User: The target is a zinc-finger domain-containing protein from Lentisphaerota, and the design is a 71-residue minibinder.

Target: MMEHYTKEELDQYRNGGMSVLGKIRCSAHLKSCPECAKLLDELNADDQLLRDLRGSVEIYQQLAPKTNPGSTPKTA

Starting design: SIRMIIREIIRLIAALVAADSEEARLRIILELRRLIEEIRREHRRNREVSRRMVEEAIELTLEVIEQAENN

The predicted pose of the binder on its target:
């Protein structure tokens, strides 16, 4: 019977909320548990989605001041 | 799903950049606010996405709304 990590535990593994020993145990488990490995892959894809959102916010911030006529965007 | 809502927010932010009227801009802002509430509602029903991801997604979206409303 294999033990499985929860989404919250795998999120801690990714984000650094897990102890060094906890990370070592989790890493070893991921090598032998396809279900946890797949769940970790889903969390990594979610993190990429958040990065994509952050990127579109940055693009908006760069381009949106252009609705003011006449001047270049301020940097400060 | 929360993932699909976040993808819609990304699309709406891009549409906000391209908006050619104040009416279109205000409509997009209202939709972004609605999607934030939808994320909160979905997260209470379904924990497929982490709390930290939800909080950060909401915070980023509110940042855009606040800036758009100040323009």
């Amino acid at each position: 019977m294999m033990e499985h990590y929860t989404k919250e535990e795998l999120d801690q593994y990714r984000n650094g909320g897990m102890s060094v020993l906890g990370k070592i145990r989790c890493s070893a488990h991921l090598k032998s548990c396809p279900e946890c490995a797949k769940l970790l892959d889903e969390l990594n894809a979610d993190d990429q989605l958040l990065r994509d959102l952050r990127g579109s916010v940055e693009i908006y911030q760069q381009l949106a001041p252009k609705t003011n006529p006449g001047s270049t965007p301020k940097t400060a | 799903s929360i993932r699909m809502i976040i993808r819609e927010i990304i699309r709406l932010i891009a549409a906000l950049v391209a908006a050619d009227s104040e009416e279109a801009r205000l409509r997009i802002i209202l939709e972004l606010r609605r999607l934030i509430e939808e994320i909160r509602r979905e997260h209470r029903r379904n924990r497929e996405v982490s709390r930290r991801m939800v909080e950060e997604a909401i915070e980023l979206t509110l940042e855009v709304i606040e800036q758009a409303e100040n323009n």

How does the binder sit?

Model: Every structure and outcome here is a computed prediction, not a laboratory measurement. The binder lays its first and third helices against a largely helical surface. From the first, Ile6, Ile10, Ile13, Leu16 and Val17 follow the target from Leu49 to Leu63. From the third, Met53, Leu60 and Val64 cover a strip including target Leu50, Leu53, Val57 and Tyr60. Binder Arg3 and Glu56 form salt bridges with target Asp46 and Arg54, respectively.

User: What does Arg47Gly do in the first round?

Model: The modelled interaction is essentially unchanged, so the starting sequence remains the working design. This binder loop arginine only grazes target Lys7, while glycine makes a backbone hydrogen bond to it, with no evident net benefit.

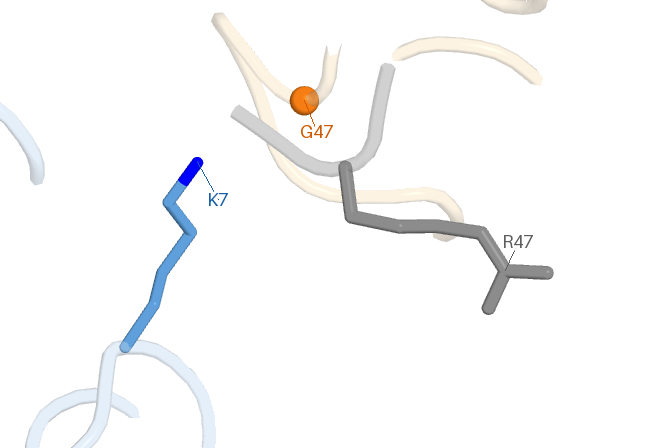
Arg47Gly beside target Lys7, with the old side chain in gray, the new in orange and target residues in blue. Only one of the repeated predictions is pictured each time, with dashes for its possible hydrogen bonds; only those that persist from model to model count as bonds in the text.

User: What about Ile10Met, Arg51His and Met53Phe together?

Model: The modelled interaction gets stronger, and all three enter the working design. In the first helix, Met10 keeps isoleucine's contacts with target Asp52 and Leu53 and also reaches Ser56. In the third, His51 makes a backbone hydrogen bond to target Glu8, where arginine had no steady partner. Phe53 meets target Asp46, Leu49 and Leu50, as methionine did. No single mutation can take the credit.

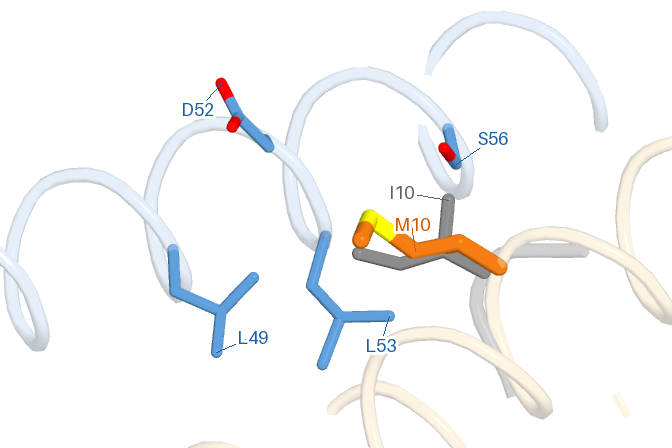
Ile10Met with target Leu49, Asp52, Leu53 and Ser56.

User: How does Gln67Phe fare?

Model: It makes little difference to the modelled interaction and is not kept. Glutamine, late in the third helix, rests against target Gln61. The ring adds target Tyr60 and Ala64, and binder Ala68 settles against Tyr60 too, so more contact does not necessarily improve a design.

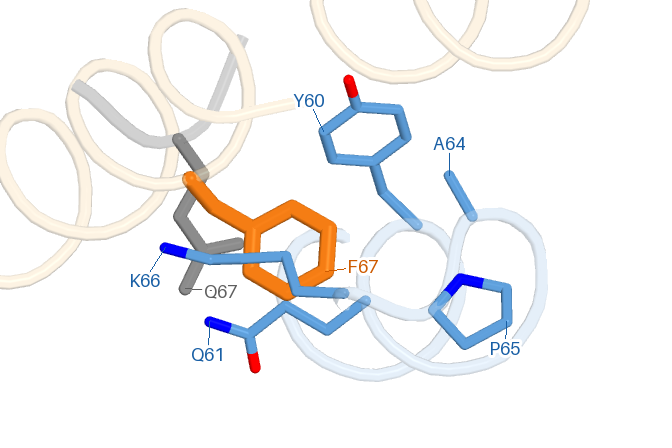
Gln67Phe near target Tyr60, Gln61 and Ala64.

User: And Met10Tyr, Ile13Phe and Glu48Trp?

Model: The modelled interaction gets far weaker, and the working design stands. Beforehand, Met10 lies against target Asp52, Leu53 and Ser56, Ile13 meets Ser56, and the loop's Glu48 has a backbone hydrogen bond to target Lys7. The variant cannot be placed reliably, so its contacts are unknown. Bulky rings may crowd the interface, but that is an inference.

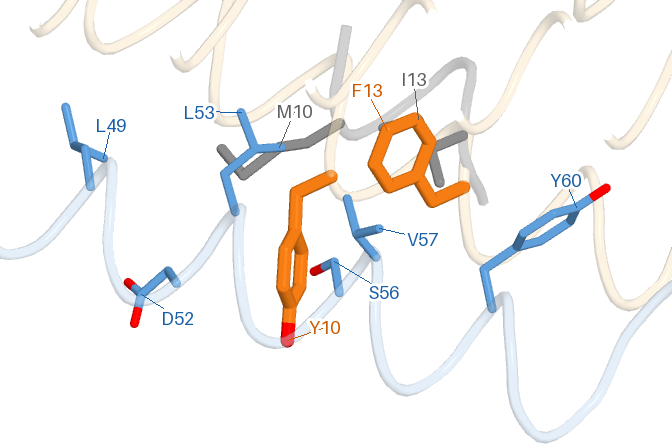
Ile13Phe and Met10Tyr with target Asp52, Leu53, Ser56 and Tyr60.

User: What happens with Phe53Leu alone?

Model: It weakens the modelled interaction, so Phe53 stays. Leucine retains target Asp46 and Leu50 but loses Leu49, and the bond from binder His51 to target Glu8 disappears. The larger ring probably fills this site better, and may steady the start of the third helix.

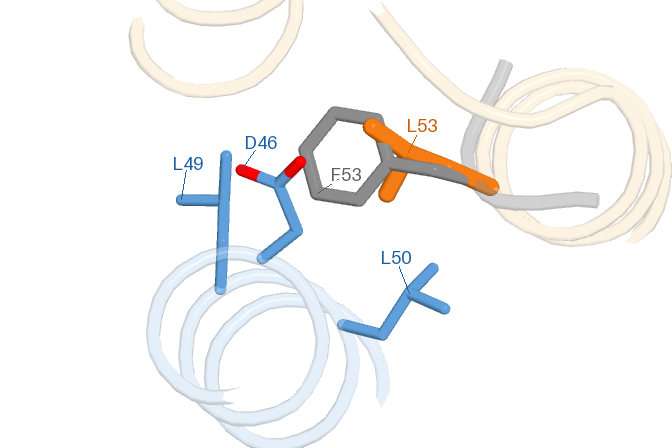
Phe53Leu against target Asp46, Leu49 and Leu50.

User: What does Arg52Lys do?

Model: The modelled interaction comes out weaker, and arginine is retained. From the third helix, binder Arg52 brushes target Asp11, Asn15 and Asp47, whereas lysine finds no lasting contact. Binder His51 also loses target Glu8, and Phe53 loses target Leu49. Both side chains are positive, which suggests that arginine's reach and broad hydrogen-bonding tip matter near these acids.

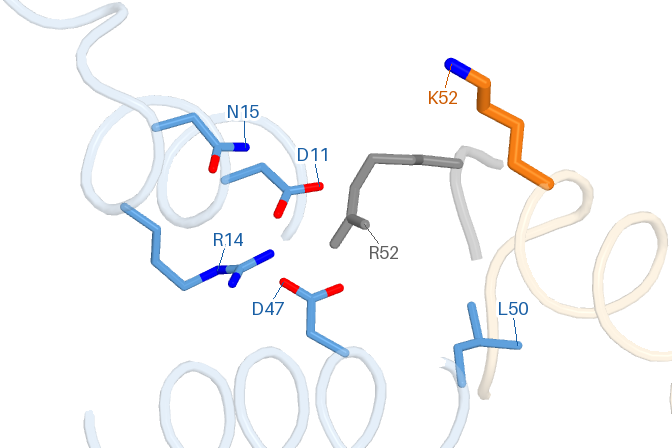
Arg52Lys among target Asp11, Arg14, Asn15 and Asp47.

User: How about Arg3Lys, Ser50Glu and Arg52Leu?

Model: Together they weaken the modelled interaction and are dropped. Lys3 preserves arginine's salt bridge to target Asp46 and its contact with Leu49. In the loop, Ser50 rests on target Asp11, but Glu50 only skims Lys7. Leu52 loses arginine's light contacts, and binder His51 and Phe53 again let go of target Glu8 and Leu49. Adding an acid and removing a base near Asp11 may be unfavorable, though the effects cannot be separated.

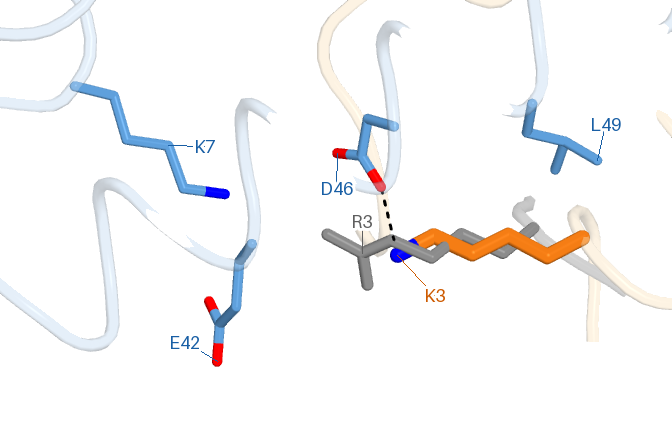
Arg3Lys with target Lys7, Glu42, Asp46 and Leu49.

User: What comes of Ile9Gly, Val64Asn and Ala68Lys?

Model: A much weaker modelled interaction, so none is carried forward. In the working design, Val64 covers target Val57 and Tyr60, while Ile9 and Ala68 lightly touch target Leu53 and Tyr60, respectively. No dependable arrangement emerges for the variant. Glycine could loosen the first helix, and the polar replacements may suit the hydrophobic patch poorly.

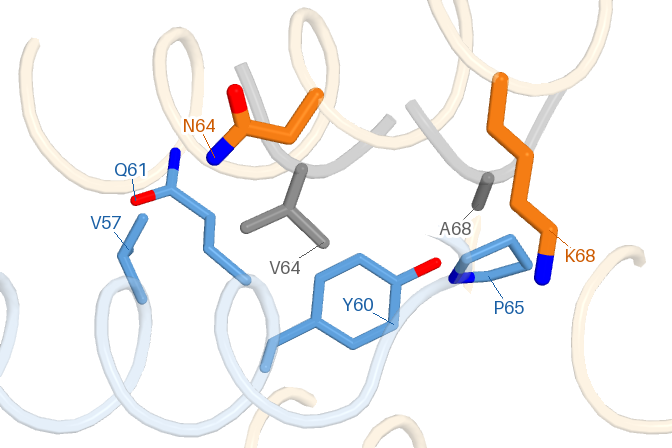
Val64Asn and Ala68Lys, laid onto the earlier design's pose, near target Val57, Tyr60 and Gln61.

User: And Ser50Thr?

Model: This strengthens the modelled interaction, and Thr50 joins the working design. Serine contacts only target Asp11, while threonine also meets Lys7 and Glu8. Its extra methyl group plausibly seats the binder loop more snugly without giving up the hydroxyl. The gain comes even though binder Phe53 loses target Leu49, so that contact seems dispensable.

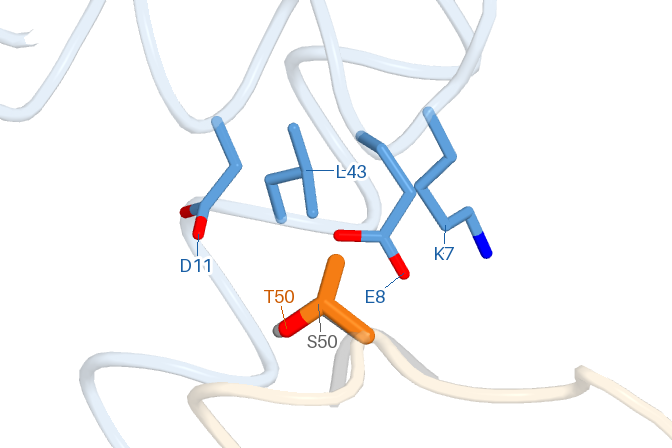
Ser50Thr beside target Lys7, Glu8, Asp11 and Leu43.

User: What does Leu16Met change?

Model: The modelled interaction holds about level, and Leu16 remains. Either side chain leans on target Tyr60 from the first helix, so the two appear to offer a similar hydrophobic surface.

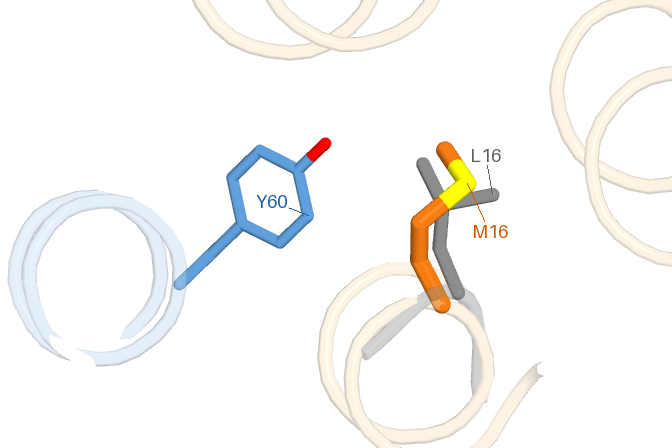
Leu16Met next to target Tyr60.

User: What about a round with Met10Ser, Glu48Tyr and Phe53Val?

Model: The modelled interaction weakens sharply, and the set is discarded. At binder position 10, serine keeps target Leu53 but loses Asp52; at 53, valine keeps target Leu50 but loses Asp46. Tyr48 preserves the backbone bond to target Lys7. Elsewhere, binder Ile6 loses target Leu49, while Arg7 picks it up and Ile13 gains target Val57. Shrinking two central side chains is a likely cause, though neither is isolated.

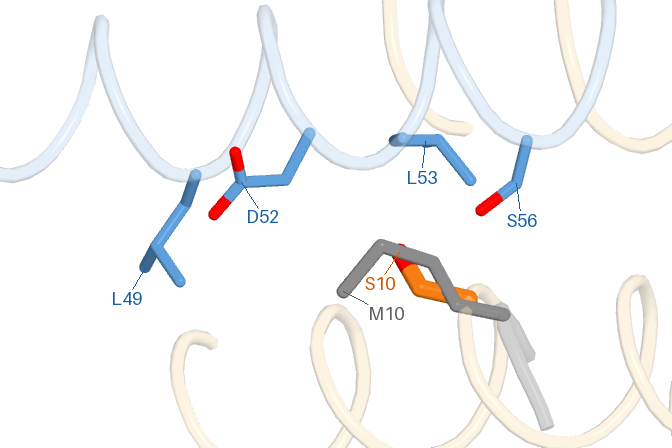
Met10Ser with target Leu49, Asp52, Leu53 and Ser56.

User: How do Arg3Lys, Arg52Leu and Ala68Arg fare?

Model: They leave the modelled interaction weaker, so the working design is unchanged. By now binder Arg52 forms salt bridges with target Asp11 and Asp47, despite the nearby positive Arg14, and leucine merely grazes Asp11. Lys3 repeats arginine's contacts, and Arg68, like alanine, hardly reaches target Tyr60. The lost bridges are the likeliest explanation, in keeping with Arg52Lys.

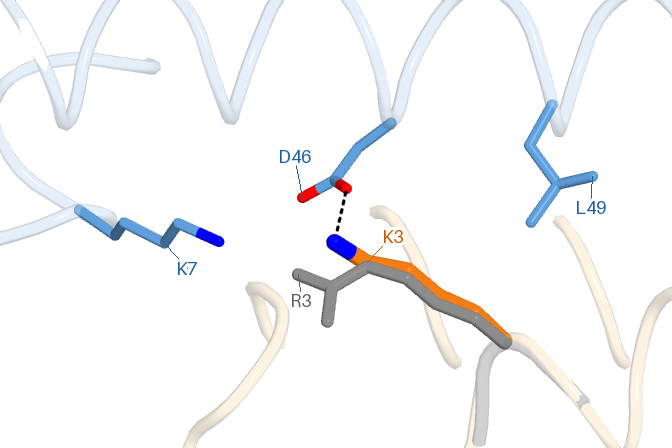
Arg3Lys near target Lys7, Asp46 and Leu49.

User: And Val64Ile?

Model: There is no appreciable shift in the modelled interaction, and valine stays. Both branched side chains cover target Val57 and Tyr60. Binder Glu63 gains a hydrogen bond to target Gln61, while Ile13 loses a contact with target Tyr60, and these changes may offset each other.

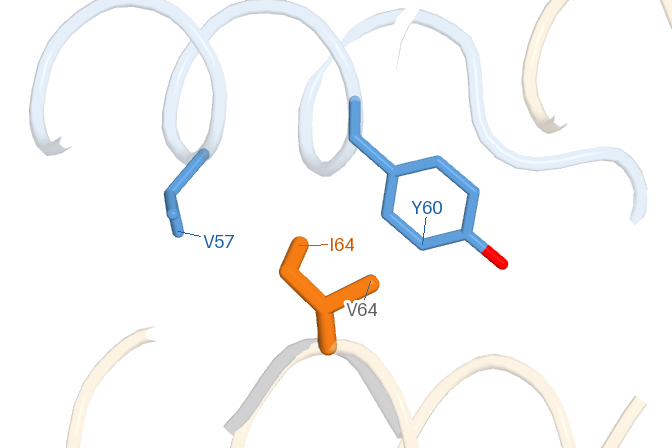
Val64Ile against target Val57 and Tyr60.

User: What happens with Arg3Ile?

Model: The modelled interaction grows stronger, and the working design takes Ile3. Arginine, early in the first helix, bridges to target Asp46 but also lies near the target's positive Lys7. Isoleucine gives up both and keeps the contact with target Leu49. Relief from repulsion, along with a hydrophobic partner for that leucine, may outweigh the salt bridge. The earlier lysine would have kept the charge.

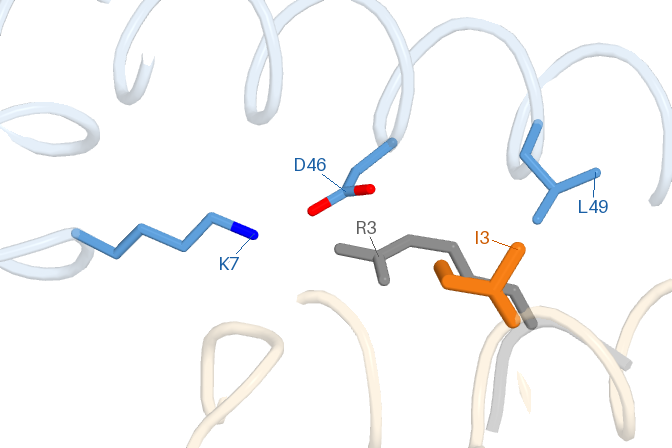
Arg3Ile near target Lys7, Asp46 and Leu49.

User: What about Phe53Leu, Leu60Val and Glu63Gln?

Model: These third-helix mutations make the modelled interaction weaker and are left out. Binder Leu53 still meets target Asp46 and Leu50. Val60 keeps leucine's contacts with target Leu53 and Arg54 and adds Val57, while Gln63 still brushes target Gln61 but no longer Val57. The contacts do not clearly explain the decline, although Phe53Leu is also unfavorable alone.

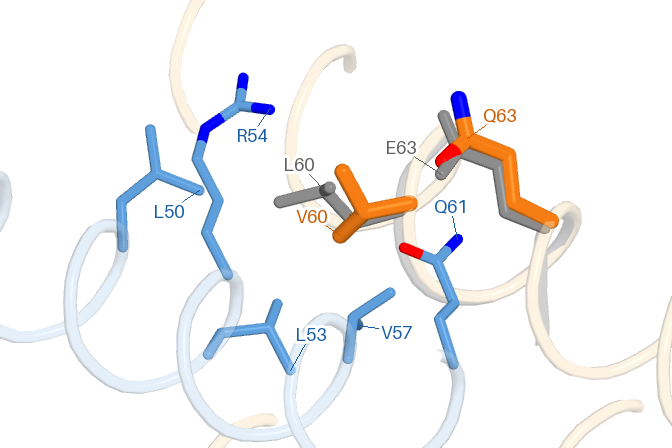
Leu60Val and Glu63Gln with target Leu53, Arg54, Val57 and Gln61.

User: What does Ala57Ser do?

Model: The modelled interaction stays much the same, and alanine is kept. Either small residue in the third helix makes only glancing contact with target Leu50 and Leu53, and the added hydroxyl finds no new partner on the target.

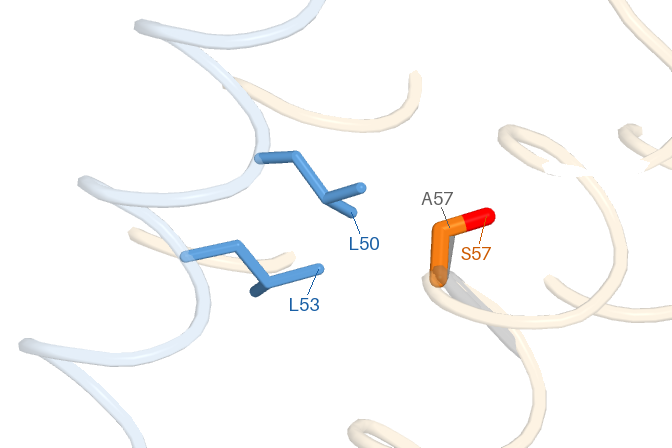
Ala57Ser beside target Leu50 and Leu53.

User: And Glu55Arg?

Model: Reversing this charge leaves the modelled interaction about where it was, so Glu55 remains. Neither residue engages the target steadily from this third-helix position. Binder Arg52 is no longer close to target Arg14, but no clear benefit follows.

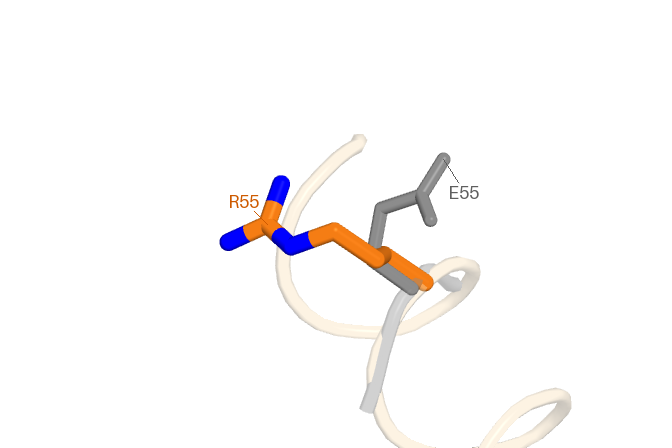
Glu55Arg, with no target residue close enough to be drawn.

User: Which design is best overall?

Model: The one carrying Arg3Ile, Ile10Met, Ser50Thr, Arg51His and Met53Phe. Its modelled interaction is far stronger than the starting design's, and its interface is confidently predicted.

Final design: SIIMIIREIMRLIAALVAADSEEARLRIILELRRLIEEIRREHRRNREVTHRFVEEAIELTLEVIEQAENN

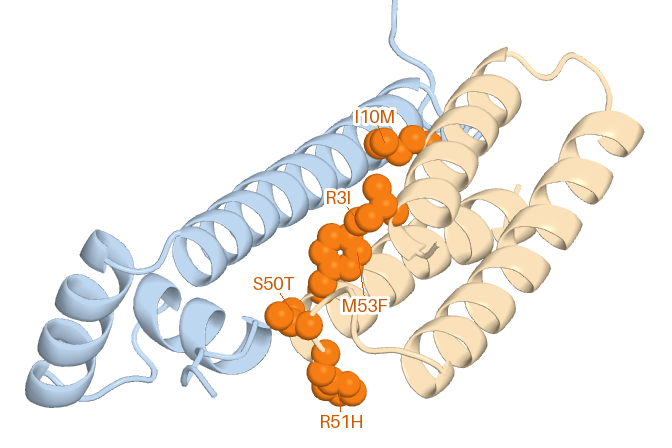
The whole final complex, with the target in pale blue, the binder in pale orange and side chains that differ from the start as orange spheres.

User: What does this target want from a binder?

Model: The predictions favor a hydrophobic face along the target helix from Leu49 to Leu63. Binder Ile3, Ile6, Met10, Ile13, Leu16 and Val17 supply one side, and Phe53, Leu60 and Val64 the other. Isoleucine is preferred to arginine at binder position 3, and phenylalanine to leucine at 53. Similar hydrophobic replacements at 16 and 64 are tolerated without gain.

At the polar patch around target Lys7, Glu8, Asp11 and Asp47, they favor threonine at binder position 50 and arginine at 52, with backbone hydrogen bonds at 48 and 51.

They argue against replacing binder Arg52 or shrinking Phe53. Less certainly, because those mutations come in groups, they also discourage bulky rings at binder positions 10 and 13, serine at 10, glycine at 9, an acid at 50 and a polar side chain at 64.